# Minibinder design review: a Planctomycetaceae transport-associated protein

The target is a transport-associated protein from a Planctomycetaceae bacterium, possibly a single domain of it.

Target sequence: MTIREDRVDLADEIQTALQLNPYLTRNGVRCETKQGCVTLHGEVNSFFQKQMATETLRKLRGIEEIDNQLTVNWE

Starting minibinder, 91 residues: SIEEMMAQMSPRERRAFREATRIVRRILRESEDAARRILREAKRALRAGRRPLGPALLLALREIVREHGIRPSKEIINYMADYVMFVAASQ

The site centres on a target helix bearing F47, F48, Q51, M52, E55 and R58, flanked by loop residues Y23, S46 and W74. The binder meets it mainly through helices 1, 3 and 5. Every structure and effect described here is a prediction, with no binding measurements behind it.

Each candidate carries one or two replacements in the binder and is compared with the reference, the best design up to that point.

## L46->V

This replacement is predicted to be neutral, and the starting design remains the reference. Binder L46, in helix 3, rests against target Y23 and F48. Valine is hydrophobic but shorter; the candidate has no reliable pose, so whether it reaches those rings is uncertain.

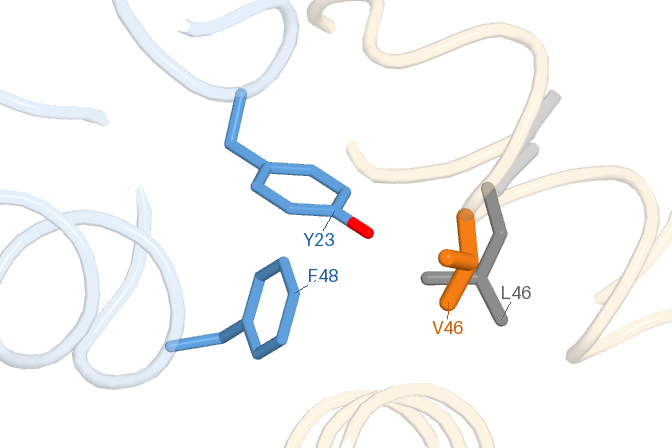
L46->V beside target Y23 and F48, with the old side chain gray, the new one orange and target residues blue, as in all close-ups. Only one of the repeated predictions is pictured each time, with dashes for its possible hydrogen bonds; only those that persist from model to model count as bonds in the text.

## D82->E

The candidate is predicted to bind much more tightly and becomes the reference. Binder D82, in helix 5, hydrogen-bonds to target S46 and the backbone of F47 and F48. Glutamate keeps the backbone bonds, packs against S46 and F47, and trades the S46 hydrogen bond for one to target W74. A carboxylate suits the exposed NH groups at the start of a helix, and the extra methylene probably lets it reach the indole NH as well.

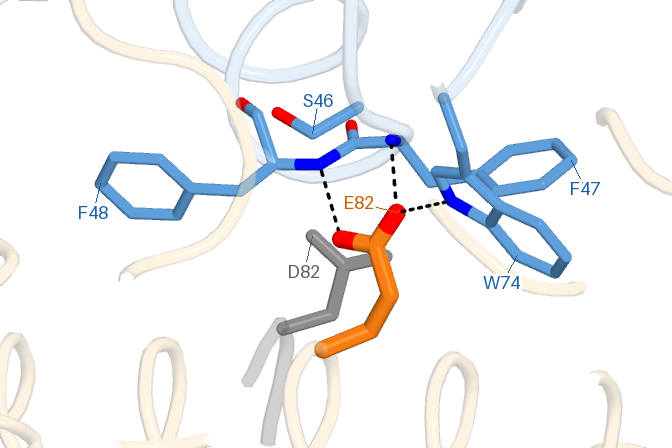
D82->E with target S46, F47, F48 and W74.

## Q8->K and E82->D

The predicted effect is strongly negative, and no dependable pose emerges. Binder Q8, in helix 1, lies against target K50, where another lysine could be repelled. Aspartate at 82 also undoes the previous gain, so the lysine's share is unknown.

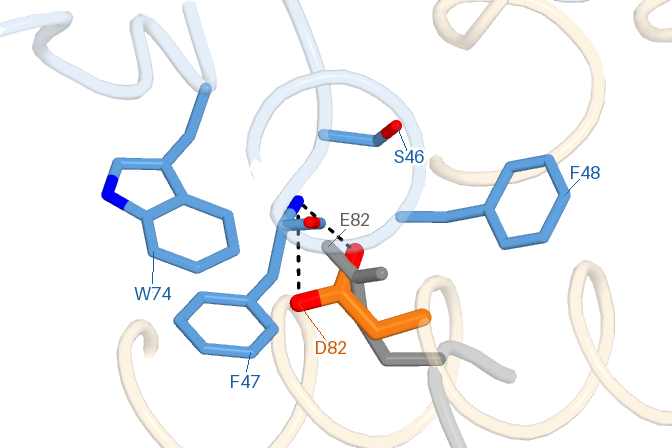
E82->D with target S46, F47, F48 and W74.

## N78->V and Y79->I

This pair is predicted to be highly deleterious. In the reference, helix 5 residues N78 and Y79 both contact target W74, and Y79 also meets F47. Compact, β-branched side chains may cover these rings poorly and are less suited to a helix, but the candidate cannot be placed with confidence.

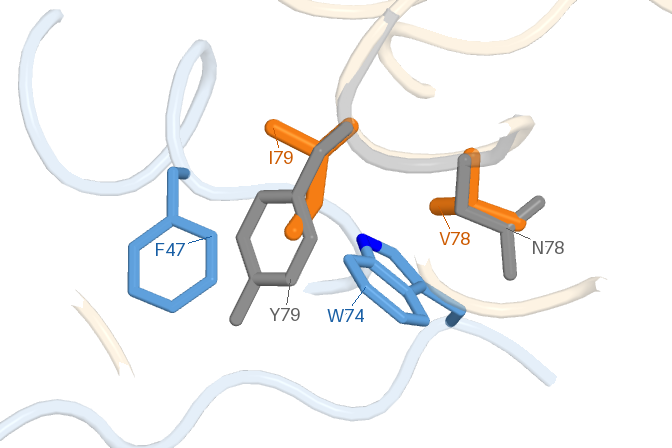
Y79->I and N78->V laid onto the earlier pose, with target F47 and W74.

## A48->E and P52->G

Predicted binding is tighter, and both replacements enter the reference. Binder position 48, in helix 3, has no persistent target contact before or after. In the following loop, P52 grazes target N45, while glycine grazes N45, S46 and Q49. A more flexible loop may settle more easily, though such faint contacts explain little and neither replacement is isolated.

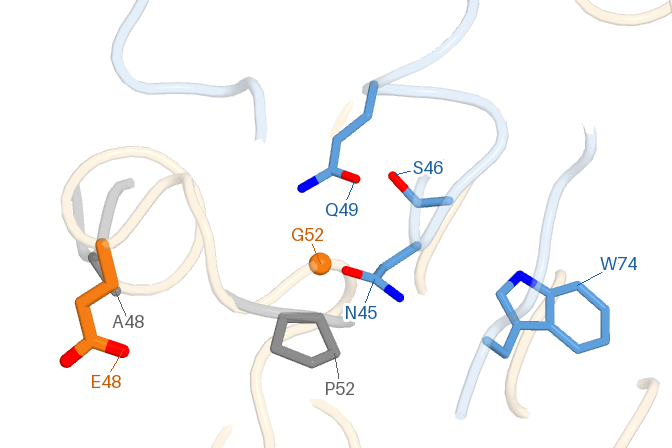
P52->G and A48->E with target N45, S46, Q49 and W74.

## L53->M and E82->W

The candidate is predicted to bind far more weakly and lacks a trustworthy pose. Binder loop residue L53 sits against target S46 and W74, and methionine is a fairly conservative substitute. Tryptophan at 82 is the likelier problem, since it is bulky and cannot accept the hydrogen bonds that glutamate does.

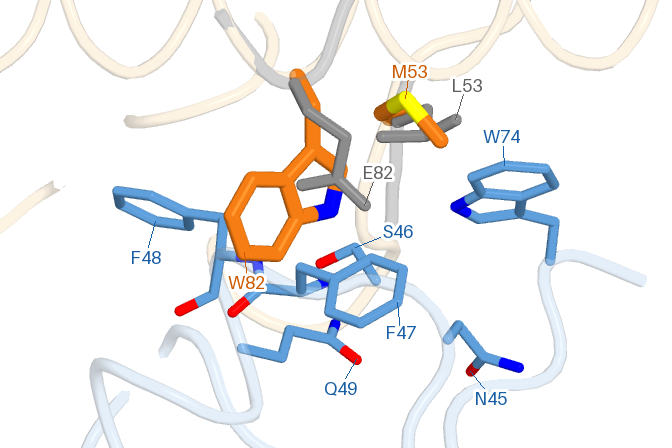
E82->W and L53->M laid onto the earlier pose, with target N45, S46, F47, F48, Q49 and W74.

## F86->M and A89->E

Together these are predicted to be beneficial, giving a new reference. Both lie in helix 5. Binder F86 contacts target F48 and Q51, whereas methionine contacts F48 and M52. Glutamate at 89 keeps alanine's contact with target F48 and extends to Y23, despite approaching the like-charged E55.

Elsewhere, binder M85 gains contact with target F48, and binder R50 hydrogen-bonds to the target's N21 backbone and, through its own backbone, to Q49. Flexible side chains may fit around target F48 better, but the credit belongs to the pair.

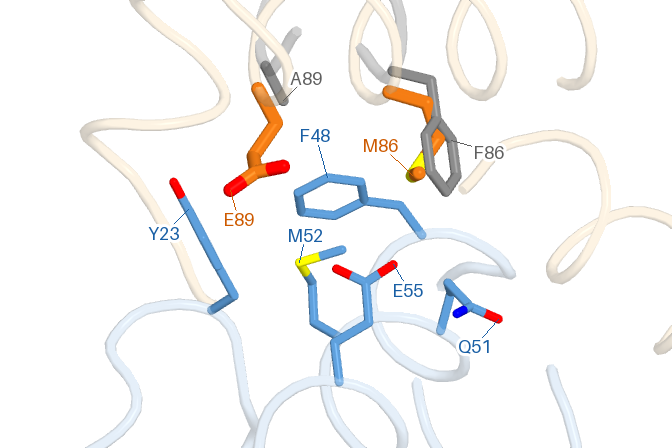
F86->M and A89->E with target Y23, F48, Q51, M52 and E55.

## R50->F and N78->K

The predicted effect is negligible, so the reference stands. Binder R50, in helix 3, hydrogen-bonds to the target backbone at Q19, N21, P22 and L24, but lies near the positive R26. Phenylalanine gives up those bonds, packs against target T25 and R26, and keeps the backbone bond to Q49. Relief of repulsion may offset the lost bonds. Lysine at 78 contacts target W74 as asparagine does.

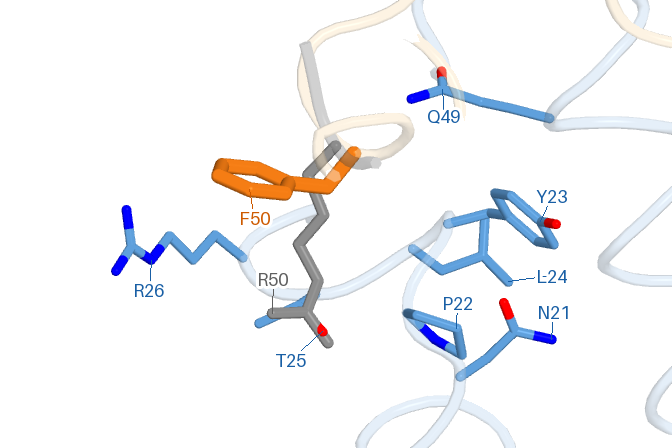
R50->F with target N21 through R26 and Q49.

## E4->Q and Y79->I

Much weaker binding is predicted. Binder E4, in helix 1, hydrogen-bonds to target Q51 and forms a salt bridge with R58, though it sits near E55. Neutral glutamine only brushes Q51 and R58. Isoleucine at 79 still contacts target F47 and W74, but the pose shifts: binder S1 loses its bond to target E55 and binder L46 leaves Y23. New hydrogen bonds from binder Q8 to target K50 and T54 apparently do not compensate. Either replacement could be responsible.

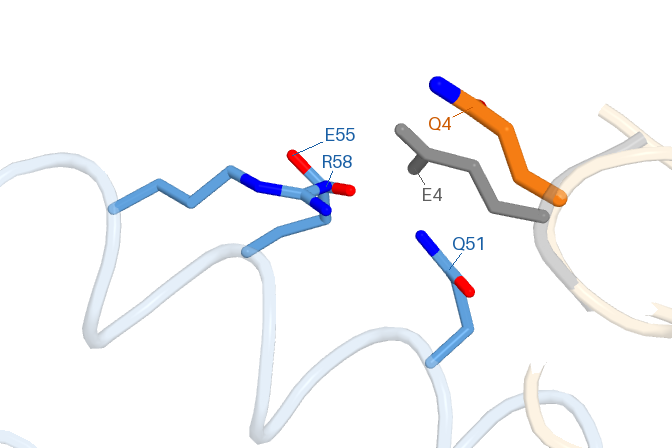
E4->Q with target Q51, E55 and R58.

## Y79->D

On its own, this replacement is predicted to be strongly deleterious, leaving no credible pose. It exchanges a ring lying against target F47 and W74 for a short, charged group. The patch probably needs broad nonpolar cover, which would also fit both isoleucine candidates.

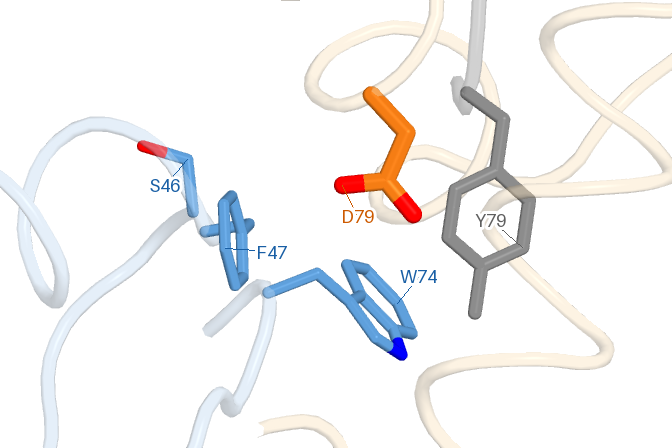
Y79->D with target S46, F47 and W74.

## L46->H and E89->S

The candidate is predicted to bind more weakly. Histidine preserves leucine's contacts with target Y23 and F48 and adds a hydrogen bond to Y23. Serine at 89 retains target F48 but no longer reaches Y23. Reduced nonpolar cover of Y23 may outweigh both the new bond and the removal of a charge near target E55.

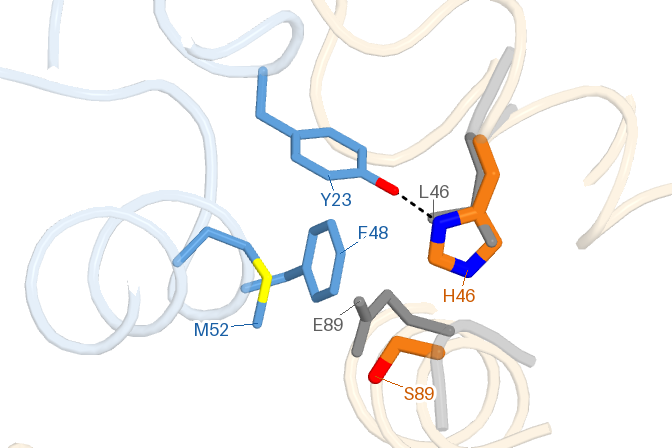
L46->H and E89->S with target Y23, F48 and M52.

## L46->E and R50->L

Here the predicted effect is large and negative. Glutamate at 46 contacts target Y23, with a backbone hydrogen bond, but loses F48. Leucine at 50 forfeits arginine's bonds to the target loop and merely skims Q49, without the R26 packing that phenylalanine offers. Binder L53 also leaves target W74, and binder E89 leaves Y23, suggesting a broader loosening.

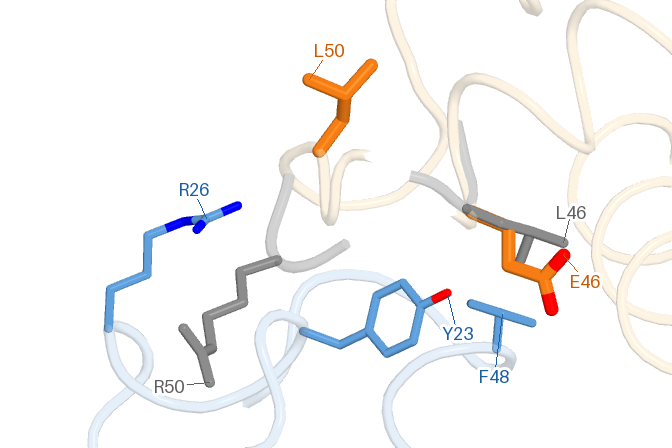
R50->L and L46->E with target Y23, R26 and F48, the old binder laid onto the new pose.

## G49->L and E75->Q

Predicted binding is far weaker, and the pose is unresolved. Binder G49, in helix 3, lightly touches target P22, Y23 and Q49, where leucine may find no room. Binder E75, in helix 5, lies against target W74. It also pairs with the binder's own K74 in the starting design, a salt bridge glutamine cannot make. The two effects cannot be separated.

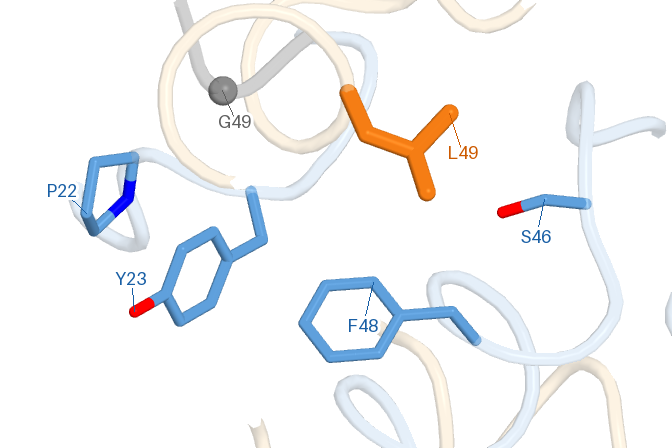
G49->L laid onto the earlier pose, with target P22, Y23, S46 and F48.

## R50->F and P72->V

This combination is predicted to bind more tightly and becomes the reference. Phenylalanine again replaces arginine's loop hydrogen bonds with packing against target R26, plausibly a cation–π contact, and keeps the backbone bond to Q49. Binder M86 gains target Q51. Binder loop position 72 makes no lasting target contact as either residue. Since R50->F is predicted to be neutral alongside N78->K, its partner evidently matters, for reasons the contacts do not reveal.

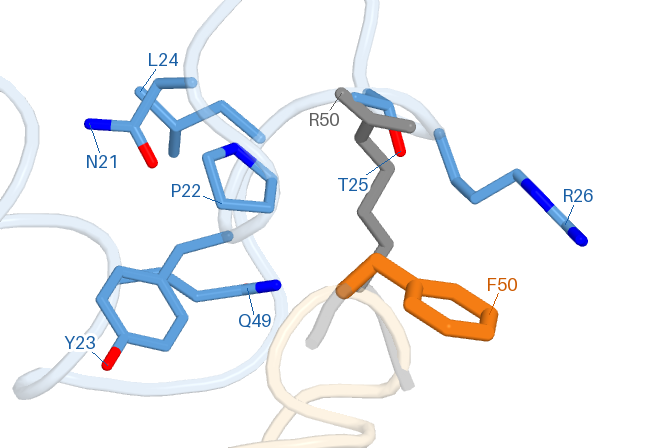
R50->F with target N21 through R26 and Q49.

## E82->K and M85->A

The pair is predicted to be severely deleterious and yields no reliable pose. Lysine puts a positive hydrogen-bond donor where the target's F47 and F48 backbone and W74 indole likely need an acceptor. Alanine at 85, in helix 5, removes most of a side chain that covers target F48. Both plausibly contribute.

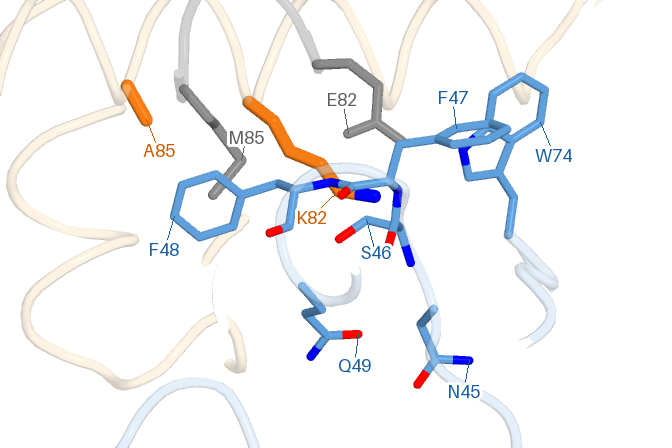
E82->K and M85->A laid onto the earlier pose, with target N45, S46, F47, F48, Q49 and W74.

## S1->G and G52->D

The predicted effect is sharply negative. Glycine at the binder's N-terminus preserves the backbone hydrogen bond to target E55. Aspartate at 52 stays in faint contact with target N45 and Q49 but leaves S46. Nearby, binder G49 loses its backbone bond to target Q49, F50 leaves target R26, and L53 leaves target W74. These losses point toward the loop replacement, without isolating it.

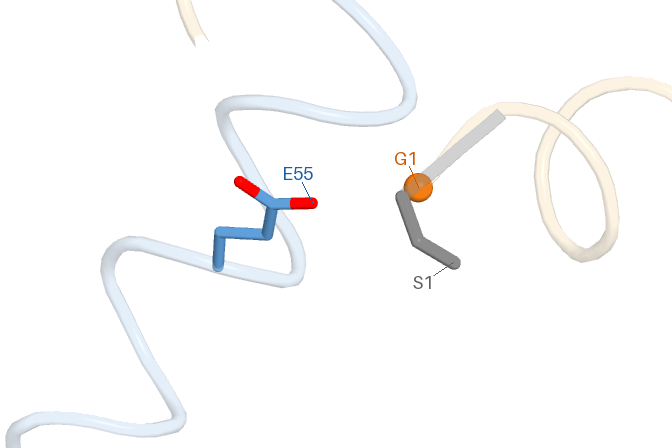
S1->G with target E55.

## E75->A and Y79->N

This candidate is predicted to bind much more weakly, with no convincing pose. Both replacements shrink side chains that cover target W74, and Y79 also covers F47. A small polar residue at 79 probably shares aspartate's difficulty, while alanine's contribution is unknown.

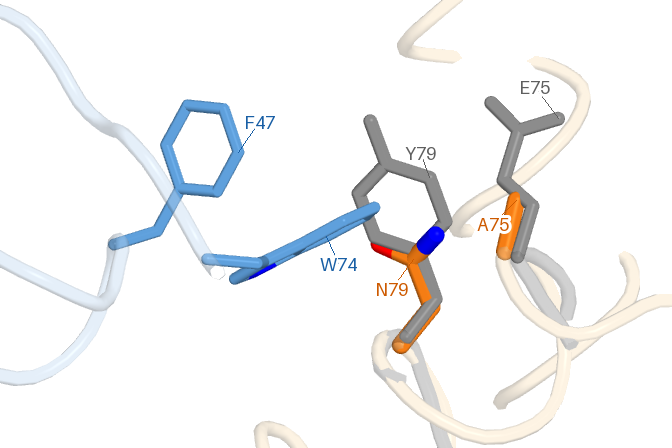
Y79->N and E75->A laid onto the earlier pose, with target F47 and W74.

## E4->D and M86->P

A large negative effect is predicted, and the pose is uncertain. Aspartate keeps the charge of binder E4 but may fall short of target Q51 and R58. Proline removes the methionine lying against target F48, Q51 and M52, and probably distorts helix 5.

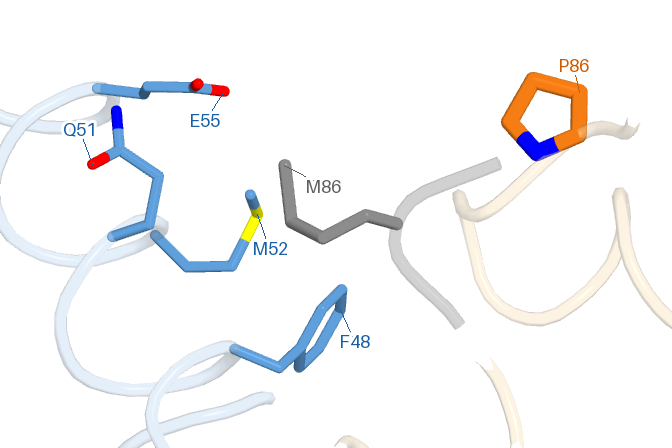
M86->P laid onto the earlier pose, with target F48, Q51, M52 and E55.

## E82->D and E89->A

Restoring these starting residues is predicted to be strongly deleterious. Aspartate still bonds to the backbone of target F47 and F48 but loses W74 and S46. Alanine only grazes target F48, where glutamate covers Y23, F48 and M52. Binder G49 and F50 lose their bonds to target Q49, and binder L53 leaves W74, although binder E13 gains target F47. Side-chain reach again appears to matter.

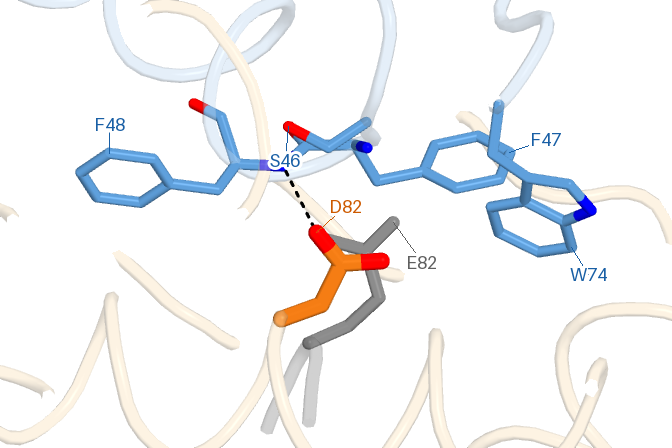
E82->D with target S46, F47, F48 and W74.

## The resulting design

The best design is the reference established by R50->F and P72->V, which also carries A48->E, P52->G, D82->E, F86->M and A89->E. It has a confidently modelled interface and is predicted to bind much more tightly than the starting design.

Final sequence: SIEEMMAQMSPRERRAFREATRIVRRILRESEDAARRILREAKRALREGFRGLGPALLLALREIVREHGIRVSKEIINYMAEYVMMVAESQ

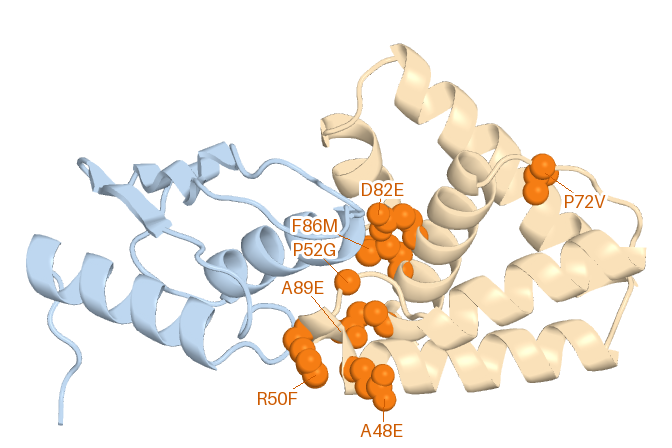
The final complex, with the target pale blue, the binder pale orange and side chains that differ from the start as orange spheres.

## What this target wants

The predictions favor a binder that covers target F47, F48 and W74 while satisfying the hydrogen-bond donors among them. The clearest preferences, each supported by a lone replacement, are in helix 5: glutamate at 82, to reach both the target backbone and W74, and tyrosine rather than a small charged residue at 79.

Evidence from paired replacements favors long, flexible side chains at binder 85, 86 and 89 around target F48, leucine at 46 against Y23, and glutamate at 4 facing Q51 and R58. It also favors glycine at binder 49 and 52, and phenylalanine at 50 against target R26 when accompanied by valine at 72.

The changes to avoid, by the same predictions, are a shorter, bulky or positive residue at binder 82 and loss of the ring at 79. With less certainty, they include proline within helix 5, bulk at 49, and negative charge at 46 or 52.